Client: The target is a cAMP-binding domain from Hyphomicrobiales, of CRP or a protein kinase regulatory subunit: MNNRTPPNVDLSQVRNRVILELRPAAQEFLLSRSLTRKTFVGEVIYEDRAQFTHAVFPHEGVISLMAEMEDGRTIEKTSLGFEGFLGLALIMGGGVAISRSVVQVPGYTSWISVADLDEALAEFVCVREAMLRYAQALIVQTMESVACNGLHSAEQRISRWLLHARDRVMSDQFTMKQQTLSETLGVRRATVSAVCAQLQKDGILEYSRGELKIIDRPRLEQRSCQCYARVTNASLLSSNRQRPASA
The starting 68-residue minibinder is: DDDDDDFFSPEEMLELFARLFDRAMRRGNRRELGRLVEAALDFAAAAFRGDRREARRIFRRLRRYLRR

Predicted structure:
């Protein structure tokens, strides 16, 4: 047993779904070995091809997996929050990040060392199972994002992204700079500004000084595309809902 | 038929990934699962860049792989 001080984890703040799906003993094992860290907008958690030292489990916030273009511009391939984690390569035969990970909406995370994760994987079958369920969900969400980008307007894509961000911070209000949306979605800054202004004019959201508040979530859902509904109904954020729907 | 895809639909790509993922899970092949996740992210990057040739190449590779 390593000689570690116990992490100071407030269980009321453990919101990561992969961790919460685990059996109590596995959950306790991971949490007792984890360190909680706050995130900040623009923070790079792992560079592309960096060696993983920890698996990172968000509780709040949005982390984007980015692609970099030759001209230095970036675009989001997909994003994750409390429903997932960074470190899938660790359970799939690799050890390096396959995308640059950037914090887009701040929150906090649990960090589990590779050594502690390997011990958990050896001790608890449910840990690997939960992490692999997320791998499937990540593929689904990534493909839905590709579909959305190819078929839908900037308004629909922005609306969808904001709904996913809201789900991941569990709050109708969060920090969101228009530049972040522009870079994340590959949409011109002027287009992001125009879409946000129109949604605000329609009473769907308020936006001021980098703070976004969703006023009318049902109408924001109507402004998004069916991709949002398909993801929430079929797989990604509900992949661990194999139990009856009332649960 | 290979060169006549006006573009495989996002649904076709999703179905292809889902089937390959399920097969890799049944086989217990963790390295294959990792390649599928990487391919999904590479496909997304190519699609968002508008690199249709790379996106099509990834799709055809995965489709051929499924038929094995």
């Amino acid at each position: 047993m390593n000689n570690r001080t116990p992490p100071n984890v407030d269980l009321s703040q453990v919101r990561n779904r992969v961790i919460l799906e685990l059996r109590p003993a596995a959950q306790e094992f991971l949490l007792s070995r984890s360190l909680t860290r706050k995130t900040f907008v623009g923070e790079v958690i792992y560079e592309d091809r960096a060696q993983f030292t920890h698996a990172v489990f968000p509780h709040e916030g949005v982390i984007s997996l980015m692609a970099e273009m030759e001209d230095g511009r970036t675009i989001e391939k997909t994003s994750l929050g409390f429903e997932g984690f960074l470190g899938l390569a660790l359970i799939m035969g690799g050890g390096v990040a396959i995308s640059r990970s950037v914090v887009q909406v701040p929150g906090y995370t649990s960090w589990i060392s590779v050594a502690d994760l390997d011990e958990a994987l050896a001790e608890f079958v449910c840990v690997r199972e939960a992490m692999l369920r997320y791998a499937q969900a990540l593929i689904v969400q990534t493909m839905e994002s590709v579909a959305c980008n190819g078929l839908h307007s900037a308004e629909q894509r922005i609306s969808r992204w904001l709904l996913h961000a809201r789900d991941r911070v569990m709050s109708d209000q969060f920090t969101m700079k228009q530049q972040t949306l522009s870079e994340t979605l590959g949409v011109r800054r002027a287009t992001v500004s125009a879409v946000c202004a129109q949604l605000q004019k329609d009473g769907i959201l308020e936006y001021s000084r980098g703070e976004l508040k969703i006023i009318d979530r049902p109408r924001l859902e109507q402004r998004s595309c069916q991709c949002y509904a398909r993801v929430t109904n079929a797989s990604l954020l509900s992949s661990n809902r194999q139990r009856p729907a009332s649960a | 038929d290979d060169d006549d895809d006006d573009f495989f639909s996002p649904e076709e790509m999703l179905e292809l990934f889902a089937r390959l993922f399920d097969r890799a899970m049944r086989r217990g092949n963790r390295r294959e699962l990792g390649r599928l996740v990487e391919a999904a992210l590479d496909f997304a990057a190519a699609a968002f860049r508008g690199d249709r040739r790379e996106a099509r190449r990834i799709f055809r590779r995965l489709r051929r792989y499924l038929r094995r």
Where does it sit?

Consultant: Its first two helices face a largely hydrophobic target helix, including L132, I139, V140 and M143, plus strands spanning L65 to M69 and I75 to T78, and loop residues M92 and I98. All structures and binding effects here are computed, not measured.

Client: I'm tempted to drop the candidate combining M25F, R30Q and E38Q. Would I miss a better binder?

Consultant: Binder M25 touches target L132, R30 meets target M92 and R128, and E38 meets target I98. Drop it; predicted binding declines. No reliable pose emerges, so no single substitution can be blamed.

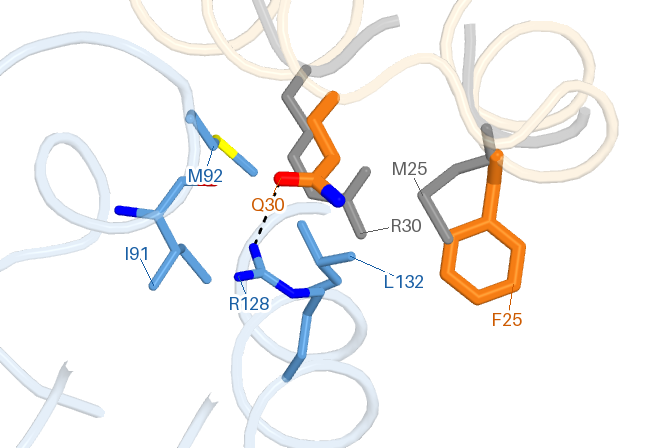
R30Q and M25F near target M92, R128 and L132, with old side chains gray, new ones orange and target residues blue. The close-ups each come from a single predicted structure, whose polar contacts are dashed; the discussion ignores those that don't recur across predictions.

Client: Could F17W, L41F and A44L together boost affinity?

Consultant: Binder F17 rests on target I139 and M143, L41 on target L65, K77 and I98, and A44 on target K77. Predicted binding falls sharply. The placement is uncertain, but enlarging all three may overcrowd the interface.

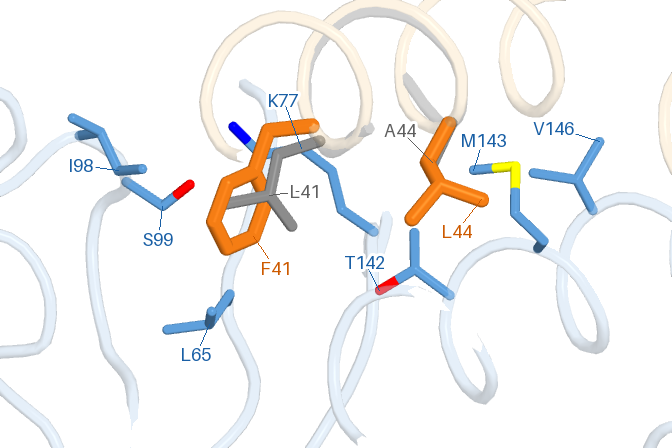
L41F and A44L, overlaid on the earlier pose, near target L65, K77 and I98.

Client: What would you anticipate from R31Y?

Consultant: Binder R31 only grazes target M92. Essentially no change is predicted. Tyrosine reaches target G93, apparently too peripheral a contact to matter.

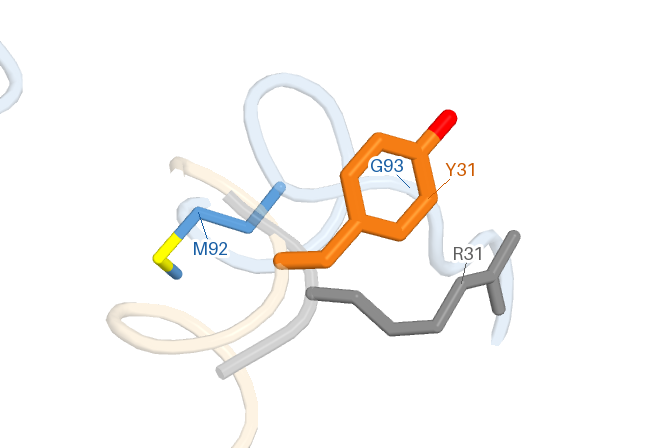
R31Y beside target M92 and G93.

Client: Would skipping A45E cost me a better binder?

Consultant: Binder A45 just brushes target A67 and K77. Keep the substitution; predicted binding improves, making this the best design so far. Glutamate packs against both and forms a salt bridge with K77, the likely source of the gain. Binder R49 also gains a hydrogen bond to the target's E68 backbone.

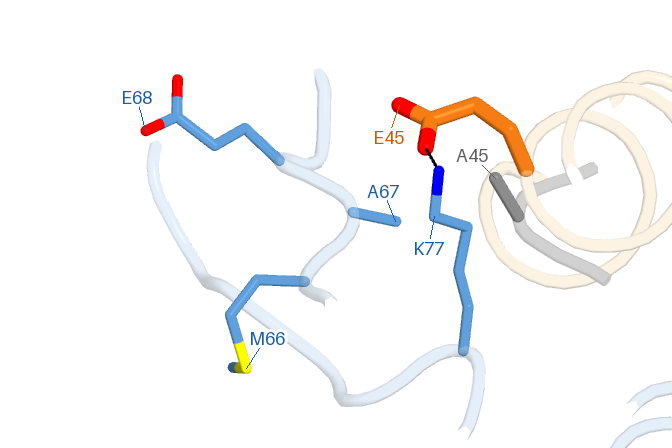
A45E near target A67, E68 and K77.

Client: Could Y65E strengthen binding?

Consultant: Binder Y65, on the third helix, has no lasting target contact. Predicted binding stays level. Glutamate makes none either, which probably explains it.

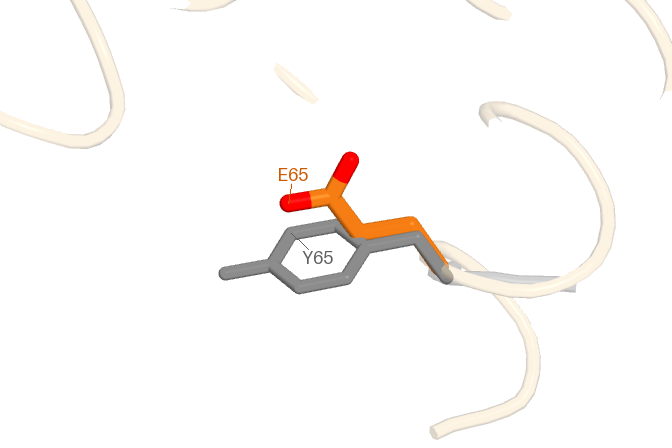
Y65E, with no target residue close enough to draw.

Client: What do you expect from F17L?

Consultant: Binder F17 lies against target I139 and M143. Modelled binding is about the same, so phenylalanine stays. Leucine covers both residues, suggesting an aromatic ring is unnecessary.

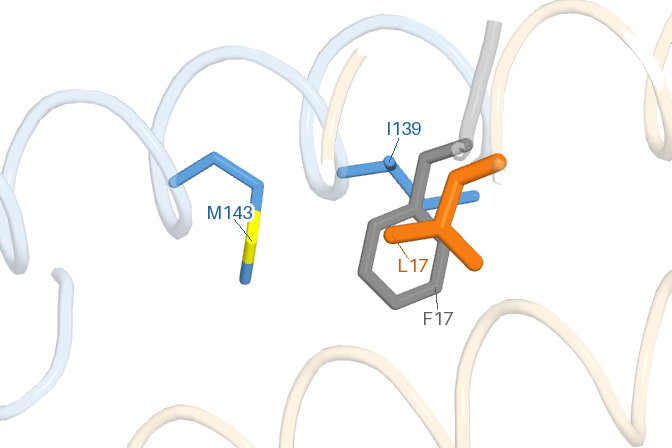
F17L beside target I139 and M143.

Client: Would I lose anything by dropping A18L, F48L and L62M as a set?

Consultant: Binder A18 and L62 lack steady target contacts, while F48 touches target I75 through K77, S145, V146 and N149. Keep the set; predicted binding improves greatly, and all three carry forward. L18 reaches target Q136 and V140, L48 settles on target M69, I75, K77 and N149, and M62 makes no steady contact. Added hydrophobic coverage at 18 and a better fit at 48 are plausible reasons, though neither is isolated.

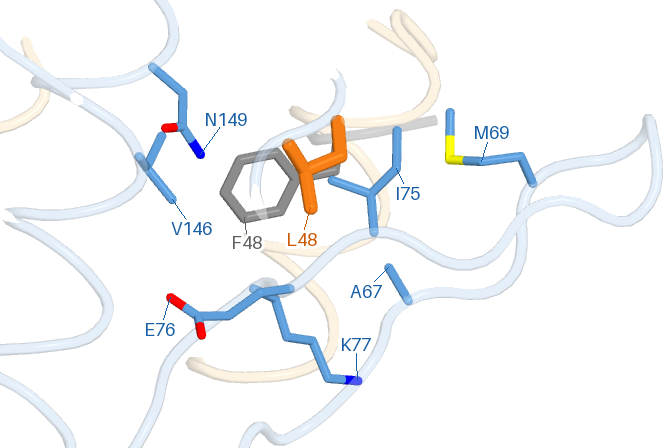
F48L among target M69, I75, K77 and N149.

Client: Could L14A raise affinity?

Consultant: Binder L14 sits on target V140 and M143. No, predicted binding weakens. Alanine keeps only M143, and binder V37 loses target I139, so leucine's reach probably helps seal this hydrophobic face.

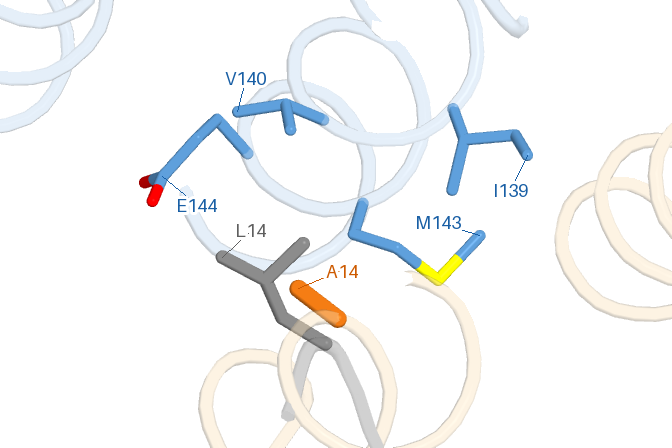
L14A near target I139, V140 and M143.

Client: What outcome would you anticipate for M13F?

Consultant: Binder M13 now makes only glancing contact with target M143. An improvement is predicted, giving a new best design so far. The ring packs against M143, plausibly burying more of it. Neighboring contacts shift too: binder L14 and L41 gain target I139, while binder F21 and V37 lose it.

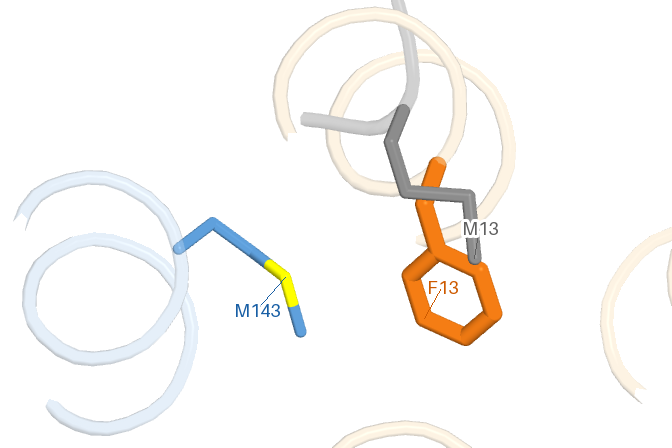
M13F beside target M143.

Client: I'm inclined to leave out E45I. Would I miss an improvement?

Consultant: Binder E45 touches target A67, hydrogen-bonds to the target's E68 backbone and pairs with target K77. Leave it out; predicted binding drops steeply. No dependable pose results, but isoleucine can make neither polar interaction, which may be why.

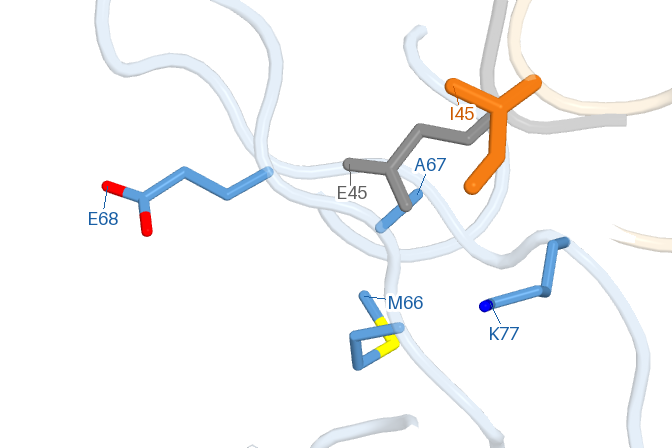
E45I near target A67, E68 and K77.

Client: Could R49A tighten binding?

Consultant: Binder R49 hydrogen-bonds to the target's E68 backbone and leans on target M69. Predicted binding holds level, so arginine stays. Alanine keeps M69 but loses the bond, while binder D51 no longer lies near the like-charged target E70. Those effects may cancel, or both may be minor.

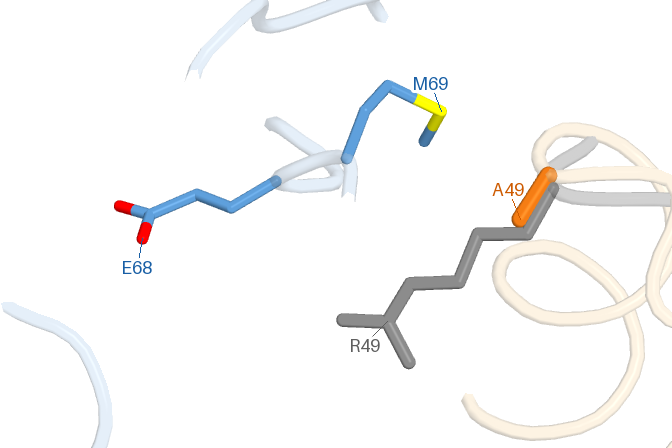
R49A beside target E68 and M69.

Client: What would you expect of R30G?

Consultant: Binder R30 packs against target M92 and R128, despite sharing the latter's charge. A large decline is predicted. Glycine scarcely reaches target M92 and G93. The lost packing probably outweighs any relief from repulsion, and glycine may also loosen the helix.

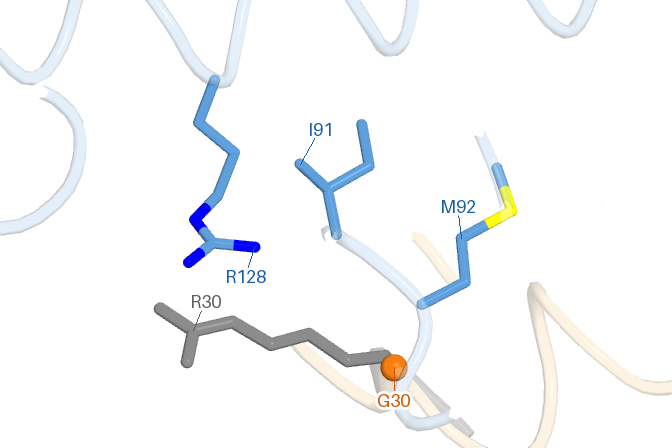
R30G near target M92 and R128.

Client: Would dropping F43Y mean missing a better binder?

Consultant: Binder F43 rests on target M143. No, predicted binding is about the same. Tyrosine keeps that contact, and its hydroxyl seems to add nothing.

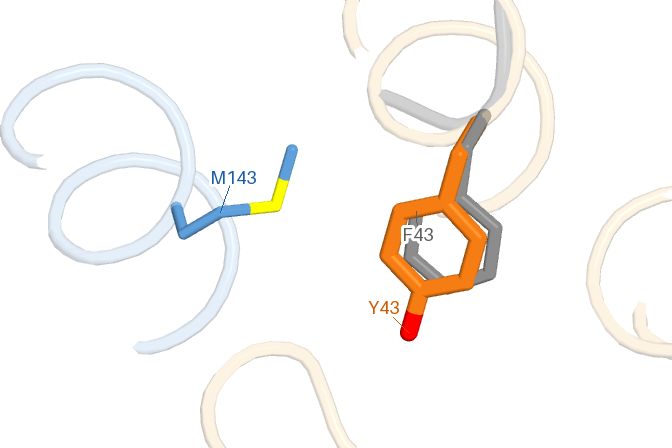
F43Y beside target M143.

Client: Could F17L, D22R and M25L together improve affinity?

Consultant: Binder F17 now touches only target I139, D22 has no steady partner, and M25 meets target L132. Yes, predicted binding improves, and all three join the best design so far. L17 spans target I139 and M143, R22 has no steady partner, and L25 only skims L132. Binder F21 and V37 regain I139, though binder L41 loses it. Repacking may help, but F17L alone was neutral earlier, so the credit cannot be assigned.

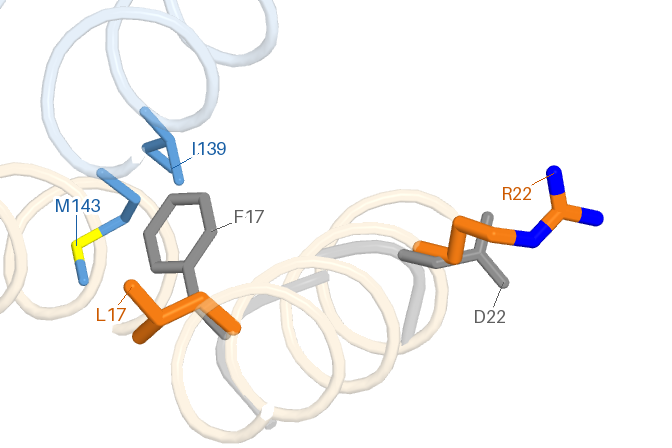
F17L and D22R, with target I139 and M143.

Client: What would you anticipate from E45I in this background?

Consultant: Binder E45 still contacts target A67, the E68 backbone and K77. A steep decline is predicted. Isoleucine packs against A67 and K77 without the salt bridge or hydrogen bond, and binder L48 loses K77. Hydrophobic contact apparently cannot replace the polar pairing.

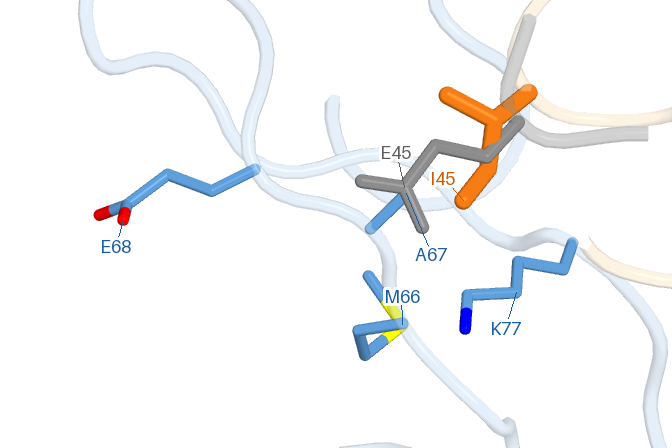
E45I among target A67, E68 and K77.

Client: Which design is best overall?

Consultant: The one carrying M13F, F17L, A18L, D22R, M25L, A45E, F48L and L62M, with a confidently modelled interface and far better predicted binding than the start: DDDDDDFFSPEEFLELLLRLFRRALRRGNRRELGRLVEAALDFAEAALRGDRREARRIFRRMRRYLRR

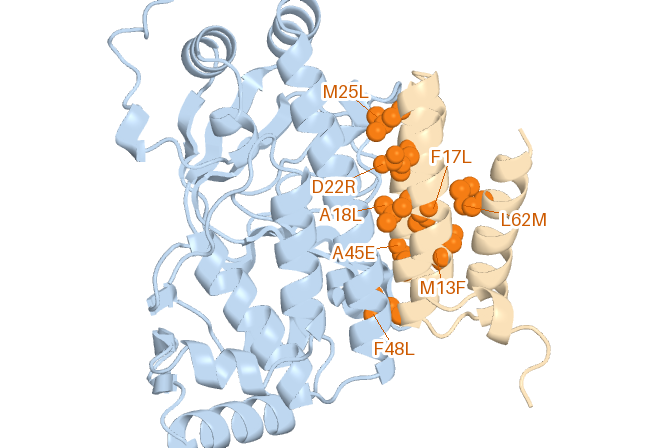
The final complex, with the target pale blue, the binder pale orange and side chains that differ from the start as orange spheres.

Client: So what does this target want?

Consultant: The predictions favor hydrophobic side chains at binder positions 13, 14, 17, 18 and 21, covering the target helix from A135 to M143, with phenylalanine at 13 and leucine rather than alanine at 14. On the second helix, they favor glutamate at 45 facing target K77 and a long side chain at 30 against target M92. Binder L33, V37, L41, F43 and L48 complete the hydrophobic surface.

Binder positions 31, 49 and 65 look tolerant, as does tyrosine at 43. The predictions argue against isoleucine at 45, glycine at 30, combining M25F, R30Q and E38Q, and enlarging 17, 41 and 44 together.